# Mutational analysis of a minibinder against a colicin E3-like ribonuclease domain

The target is the colicin E3-like ribonuclease domain-containing protein of Carbonactinospora thermoautotrophica.

Target sequence: MVAFGQKGDQARPKRKPKKPQQERVWNCSPGESDVWQDLKPYKRGWKTDGRGNFYQWDYRHNDIEMWEKRGSRLYHVGSVDPENGDLYKGPKHKPMRLPW

Starting binder sequence: QEDPEEFVRRHMTPEEAELLRTAGAEDMVAQMFVDYKYGEISREDLLRFLERQGKAEQAEAIVALIERLAAIARRQ

Computed backbone of the complex, before any changes:
């Protein structure tokens, strides 16, 4: 659950430079985020955009974690700004099996 | 099964509803409930989240509500 960065590409973020990124904690709840609220409910509290991407709320940083489904796994794309929807931080979590 | 928003509203007491209204937390409780129910967030992280949201005074009561809703959900 972390972090902030630049706008991402379509469904596959470009690898960002290895510069230090500031840890950011947003002052935002799920109910206050139009970005989060506009996503479609899916399963087990996850949300989706209908394009193969799946999202969880990150309570540590109050941002949105974006994952891409590839077969039977989710691959971490990065963190989404809850206020404007920018993919502002790149991937940092290992792929995981579908939680559903 | 049941929509989390509907589940929360159906099982919430009038006192708990007033708690959420007073705390300004109505819009977040369903998401917190479902994430807690499925093990995506811990009790302690919920408390920390609510404290950072300016709801420290109500945080324990809100988490107690979430724990109670999760217990009901497990019985169904």
């Amino acid at each position: 659950m972390v972090a902030f960065g630049q706008k991402g590409d379509q469904a596959r973020p470009k690898r960002k430079p290895k510069k230090p990124q500031q840890e950011r904690v947003w002052n935002c709840s799920p109910g206050e985020s139009d970005v989060w609220q506009d996503l479609k409910p899916y399963k087990r509290g996850w949300k989706t955009d209908g394009r193969g991407n799946f999202y969880q709320w990150d309570y540590r940083h109050n941002d949105i974690e974006m994952w891409e489904k590839r077969g039977s796994r989710l691959y971490h794309v990065g963190s989404v700004d809850p206020e404007n929807g920018d993919l502002y931080k790149g991937p940092k979590h290992k792929p995981m099996r579908l939680p559903w | 099964q049941e929509d989390p928003e509907e589940f929360v509203r159906r099982h919430m007491t009038p006192e708990e509803a007033e708690l959420l209204r007073t705390a300004g937390a109505e819009d977040m409780v369903a998401q917190m409930f479902v994430d807690y129910k499925y093990g995506e967030i811990s009790r302690e992280d919920l408390l920390r989240f609510l404290e950072r949201q300016g709801k420290a005074e109500q945080a324990e009561a809100i988490v107690a509500l979430i724990e109670r809703l999760a217990a009901i959900a497990r019985r169904q």

All structures are computed, and every binding outcome is a prediction drawn from a modeled interface rather than a measurement.

## D35S

D35, in the binder's third helix, hydrogen-bonds to target Y59 and packs against it. The predicted consequence of D35S is weakened binding. The variant has no reliable pose, and the shorter, uncharged serine may fail to reach the tyrosine. The starting sequence remains the working design.

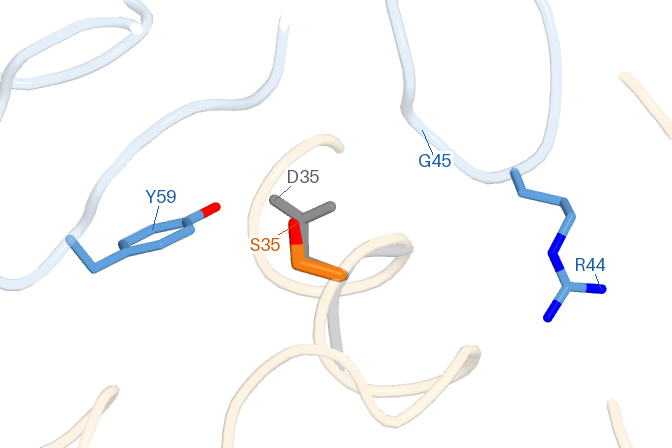
D35S overlaid on the earlier pose near target R44, G45 and Y59, with the old side chain gray, the new one orange and target residues blue. Throughout, dashed lines are the polar contacts of just the one model drawn; the description keeps to bonds found in a majority of the models.

## E40M

Binder loop residue E40 hydrogen-bonds to target Q56. The takeaway for E40M is that predicted binding deteriorates. The model cannot place this variant with confidence. Methionine is a poor hydrogen-bond partner and probably leaves the Q56 amide unsatisfied, so E40 stays.

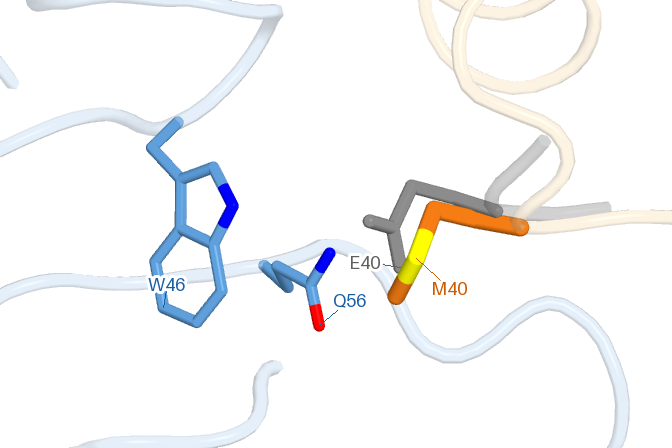
E40M overlaid on the earlier pose near target W46 and Q56.

## D27N, Q31E and Y38A

Binder loop residue D27 rests against target G31. In helix 3, Y38 packs against target R44, while Q31 packs against target P30 and W36 and hydrogen-bonds to W36, the G45 backbone and, through its own backbone, Y59. Judged against the working design, this variant's predicted hold is far looser. No dependable pose emerges. Losing the Q31 amide or the Y38 ring could each be costly, but the effects cannot be separated, and none of the mutations is kept.

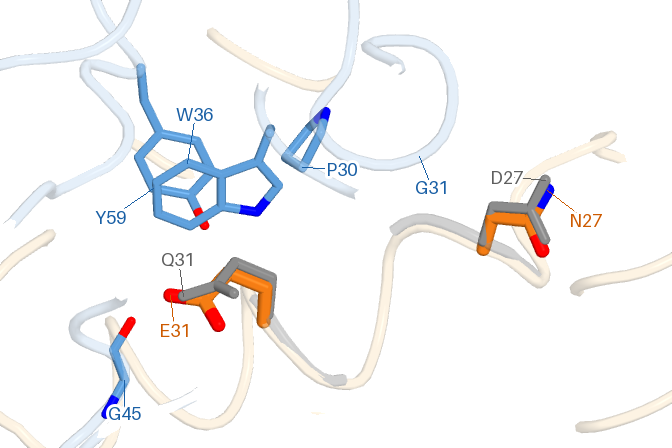
Q31E and D27N overlaid on the earlier pose near target P30, G31, W36, G45 and Y59.

## Y38D, E40N and R52M

Binder Y38 contacts target R44, E40 bonds to target Q56, and R52 in helix 4 hydrogen-bonds to the backbone of target Y59 and R60. With these three mutations engineered in, the target is expected to find the binder a much looser partner. The binding mode is unresolved. Three contacts are disturbed at once, so no single mutation can be blamed, and the set is discarded.

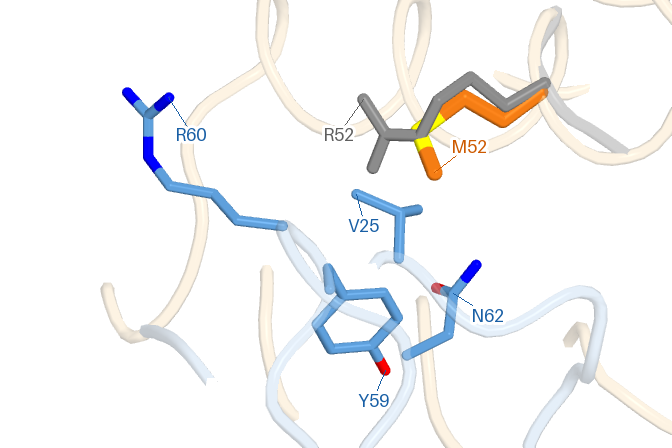
R52M overlaid on the earlier pose near target V25, Y59, R60 and N62.

## R52F

This variant changes only binder R52, with its hydrogen bonds to the backbone of target Y59 and R60. With R52F in place, predicted binding falls sharply. The model settles on no trustworthy pose. Phenylalanine removes the polar contacts and apparently gains nothing to compensate in this setting, so R52 stays.

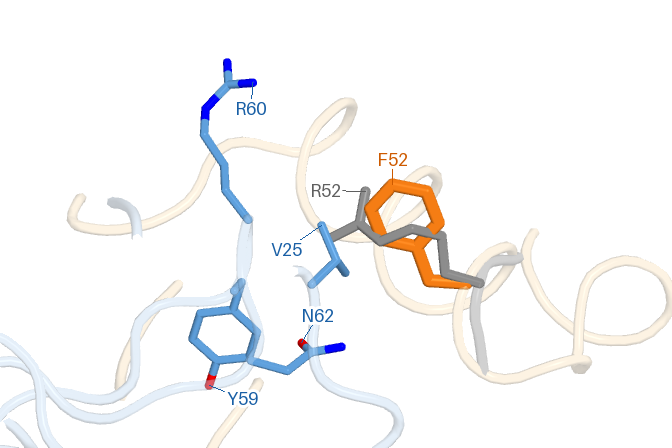
R52F overlaid on the earlier pose near target V25, Y59, R60 and N62.

## D27K

Binder D27 lies in a loop, touching target G31. The computed consequence of D27K is strengthened binding. K27 still packs against G31, while binder F49 loses its contact with target S29, so the contacts do not explain the gain. A positive charge may be more compatible with nearby target E32, although no salt bridge appears. D27K enters the working design.

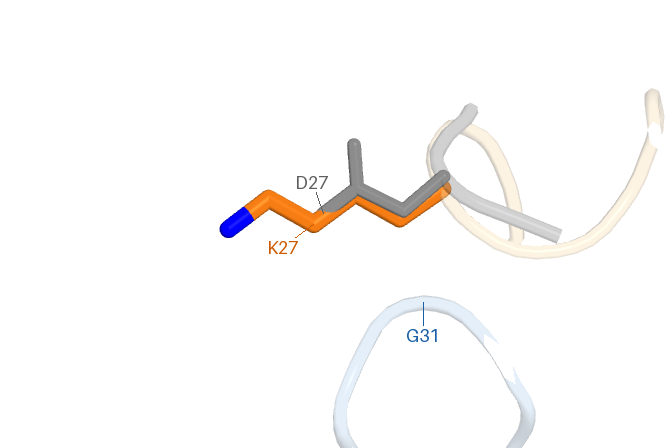
D27K beside target G31.

## Q53M

Q53, in binder helix 4, hydrogen-bonds to the backbone of target C28. For Q53M, the takeaway is that predicted binding holds roughly steady. M53 packs against target C28 and S29, and binder M32 and R52 each gain a hydrogen bond involving target Y59. These gains may simply offset the lost bond to C28. The working design keeps Q53.

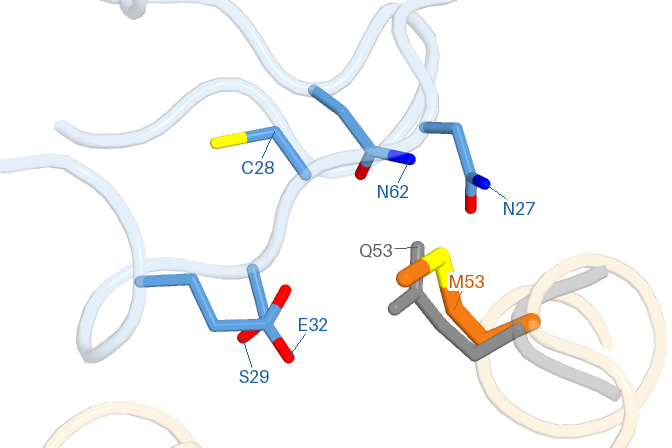
Q53M among target N27, C28, S29, E32 and N62.

## M28F

Binder loop residue M28 packs against target S29. Relative to the working design, the M28F variant's modeled hold is much looser. Its placement on the target is uncertain. A rigid ring may not fit where flexible methionine follows the target's loop, and the mutation is dropped.

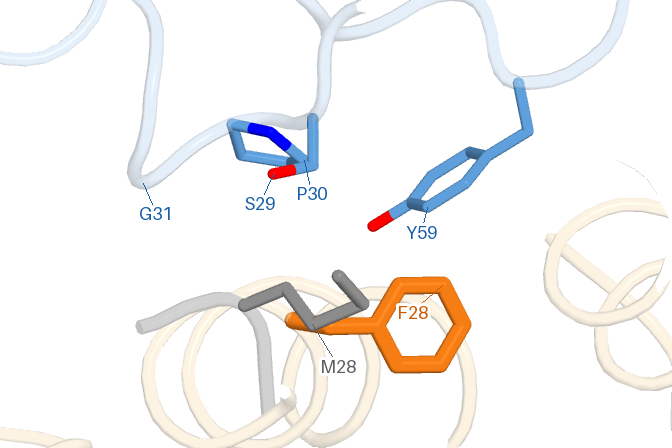
M28F overlaid on the earlier pose near target S29, P30, G31 and Y59.

## K27L, Q31E and M32Q

Binder K27 touches target G31, Q31 contacts target P30, W36, G45 and Y59, and M32 in helix 3 packs against target Y59. If all three mutations are introduced, the target is predicted to find a far looser partner. No credible pose is obtained. Q31E is shared with an earlier strongly weakened variant, and glutamate cannot donate a hydrogen bond as glutamine does, but neither variant isolates it. All three are set aside.

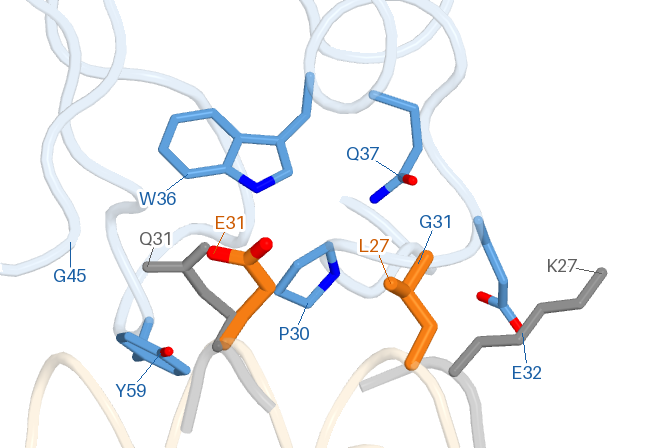
Q31E and K27L overlaid on the earlier pose near target P30, G31, E32, W36, G45 and Y59.

## Q31S

Here binder Q31 changes alone, at its site among target P30, W36, G45 and Y59. With Q31S in place, computed binding drops steeply. The variant lacks a well-defined pose. Serine is polar but probably too short to bridge W36 and the G45 backbone, so glutamine is retained.

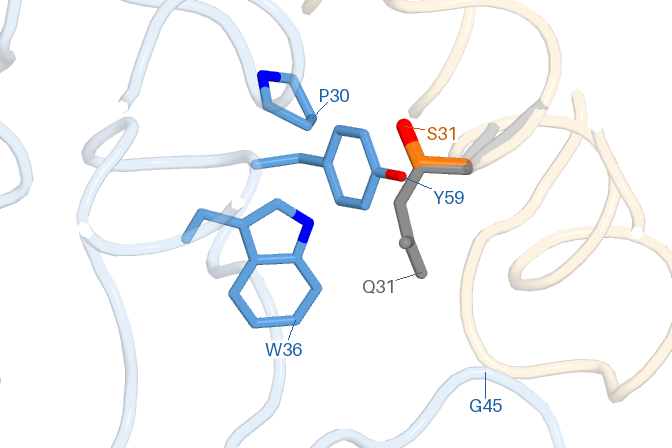
Q31S overlaid on the earlier pose near target P30, W36, G45 and Y59.

## Y38I

Binder Y38 lies against target R44. The expected consequence of Y38I is greatly weakened binding. The model gives no reliable arrangement of the complex. An aromatic ring offers arginine a flat face and a possible cation–π interaction, which branched isoleucine cannot supply. Y38 stays.

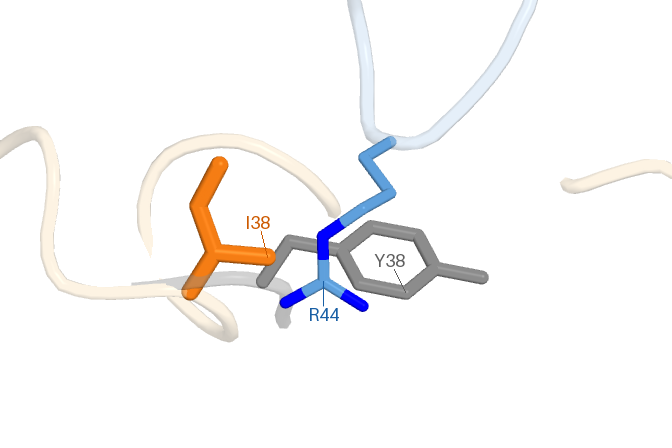
Y38I beside target R44.

## E40Q

Binder E40 hydrogen-bonds to target Q56 from its loop. The takeaway for E40Q is that modeled binding improves. Q40 keeps that bond, and no new contact accounts for the gain. A neutral amide of the same length may pair with Q56 at a lower cost of shedding water than a carboxylate pays. E40Q joins D27K in the working design.

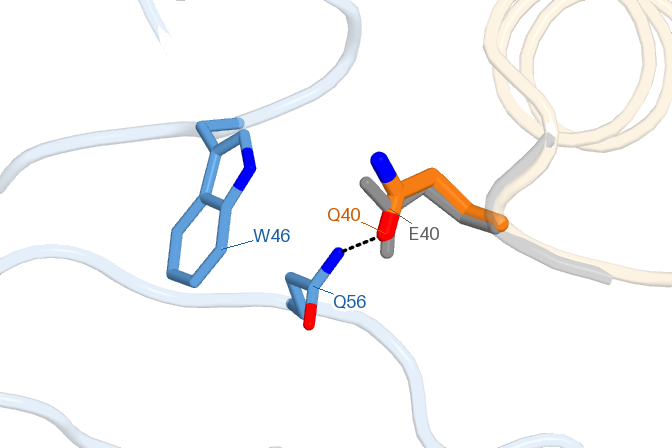
E40Q near target W46 and Q56.

## D35N, Q40F and Q53K

Binder D35 bonds to target Y59 and Q40 to target Q56, while Q53 now only grazes target C28, S29 and N62. Compared with the working design, this variant's predicted grip is far looser. Its pose is indeterminate. Phenylalanine cannot keep the bond to Q56, and asparagine may be a weaker acceptor for Y59, but individual contributions are unknown. The set is not adopted.

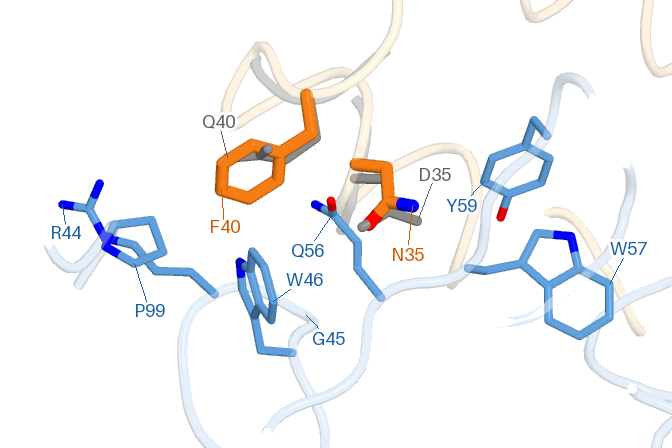
Q40F and D35N near target R44, G45, W46, Q56, W57 and Y59.

## Q53M with Q40 present

Q53M now enters a binder carrying Q40, in which Q53 makes only marginal contact with target C28, S29 and N62. With methionine engineered in, the target is expected to find a tighter partner. M53 packs against C28 and S29, and the backbone of binder M32 gains a hydrogen bond to target Y59. Unlike before, glutamine has no bond to C28 to give up, which may make the packing a net gain. Q53M is carried forward.

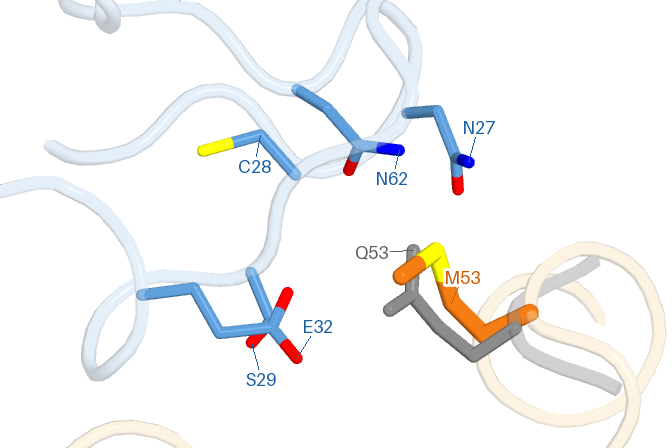
Q53M near target N27, C28, S29, E32 and N62.

## R52K

In the working design, binder R52 hydrogen-bonds to the backbone of target Y59. With R52K in place, predicted binding falls. K52 bonds to the backbone of both Y59 and R60, so lost hydrogen bonds do not explain the decline. Positive charge and backbone bonding appear insufficient to replace arginine, which is retained.

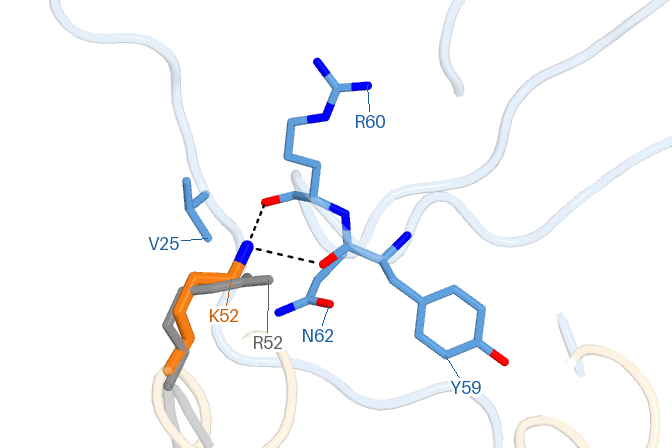
R52K near target V25, Y59, R60 and N62.

## Y38E

The ring of binder Y38 packs against target R44. The modeled consequence of Y38E is much weaker binding. E38 still touches R44 and even forms a salt bridge with it. The ion pair apparently cannot replace the broad aromatic face, perhaps because water competes for both charges. The mutation is rejected.

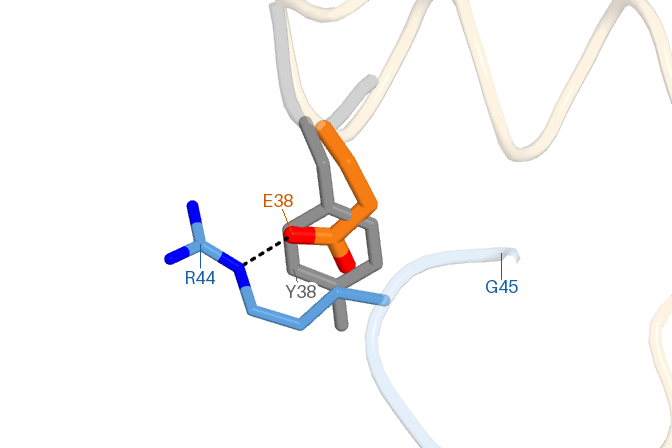
Y38E beside target R44 and G45.

## Q31L

Binder Q31 combines packing against target P30 and W36 with hydrogen bonds to W36, G45 and Y59. For Q31L, the takeaway is that predicted binding deteriorates severely. No convincing pose is found. Leucine has similar bulk but no amide, which, together with Q31S, suggests that the site needs both reach and hydrogen bonding. Q31 stays.

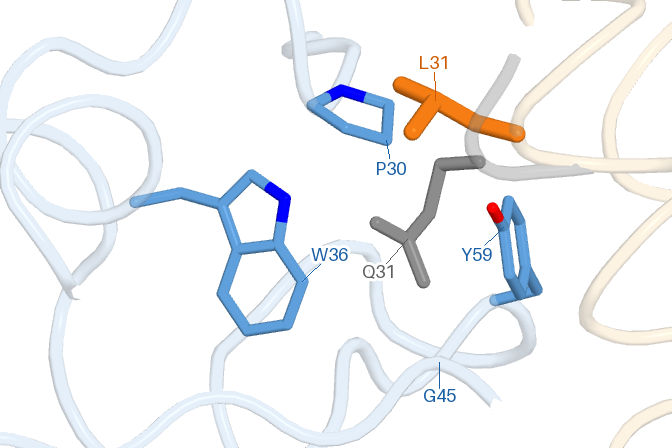
Q31L overlaid on the earlier pose near target P30, W36, G45 and Y59.

## I41L, F49Y and R52Y

Binder loop residue I41 packs against target Y59. In helix 4, F49 packs against target Y59 and N62, and R52 bonds to the Y59 backbone. Judged against the working design, this variant's computed hold is firmer.

L41 and Y49 preserve the packing, and Y49 adds a hydrogen bond to N62. Y52 gives up the backbone bond and only brushes target V25, W26, Y59, R60 and N62. Elsewhere, binder K27 gains contact with target E32, and M53 loses contact with target C28. The Y49 hydroxyl is a plausible contributor, but no variant isolates it, and the result does not show that Y52 helps. All three mutations enter the working design.

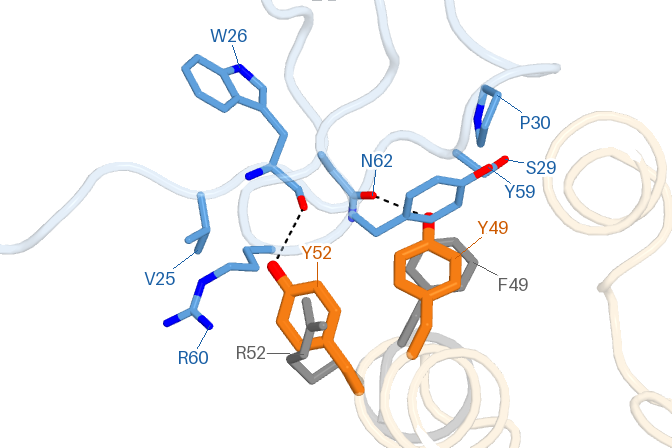
F49Y and R52Y near target V25, W26, S29, P30, Y59, R60 and N62.

## Y38M

Binder Y38 still packs against target R44. If Y38M is engineered in, the target is predicted to find a much looser partner. M38 keeps contact with R44, and binder Y52 gains packing against target V25. As with glutamate, touching R44 is not enough, which again points to the aromatic ring. Y38 is kept.

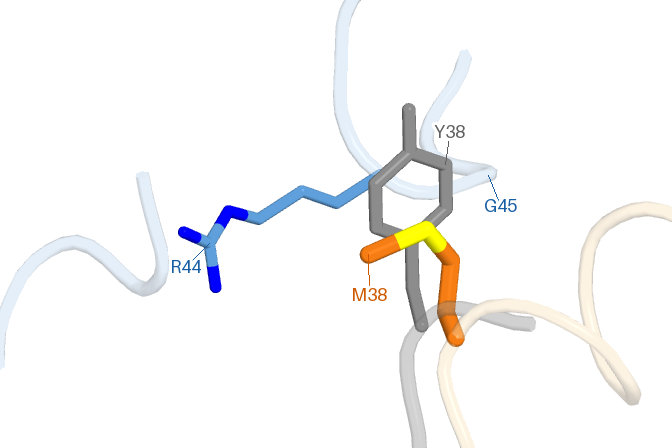
Y38M beside target R44 and G45.

## The final design

The best design carries D27K, E40Q, I41L, F49Y, R52Y and Q53M. Its interface is modeled with confidence, and its predicted binding is far better than that of the starting binder.

Final binder sequence: QEDPEEFVRRHMTPEEAELLRTAGAEKMVAQMFVDYKYGQLSREDLLRYLEYMGKAEQAEAIVALIERLAAIARRQ

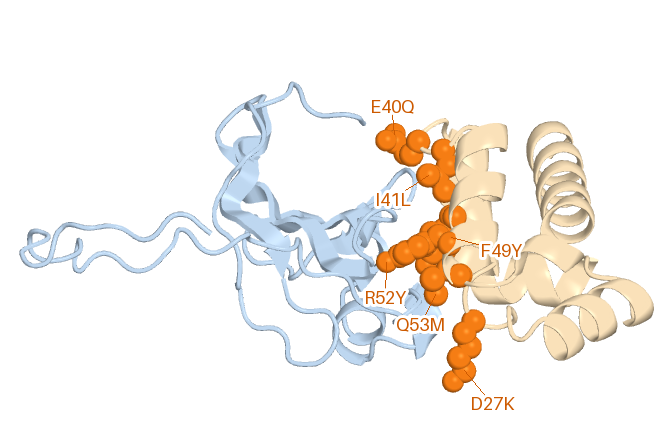
The final complex, with the target pale blue, the binder pale orange and side chains that differ from the start shown as orange spheres.

## What the target wants from a binder

The predictions favor an interface anchored by helix 3. Binder position 31 calls for glutamine, which packs against target P30 and W36 and bonds to W36 and the G45 backbone, with V34 also resting on G45. Position 38 favors tyrosine against target R44, where neither aliphatic packing nor a salt bridge substitutes. Target Y59 is surrounded by binder M32, D35, L41 and Y49, with aspartate preferred over serine as its hydrogen-bond partner.

Around this core, the models favor lysine at binder position 27 near target G31 and E32, flexible methionine at 28 against target S29, and a neutral amide at 40 for target Q56. Methionine at 53 helps in the design carrying Q40. L41, Y49 and Y52 are supported only as a group.

The predictions argue against shortening Q31 or D35, making position 31 or 40 nonpolar, removing the ring at 38, adding one at 28, or replacing R52 alone with phenylalanine or lysine.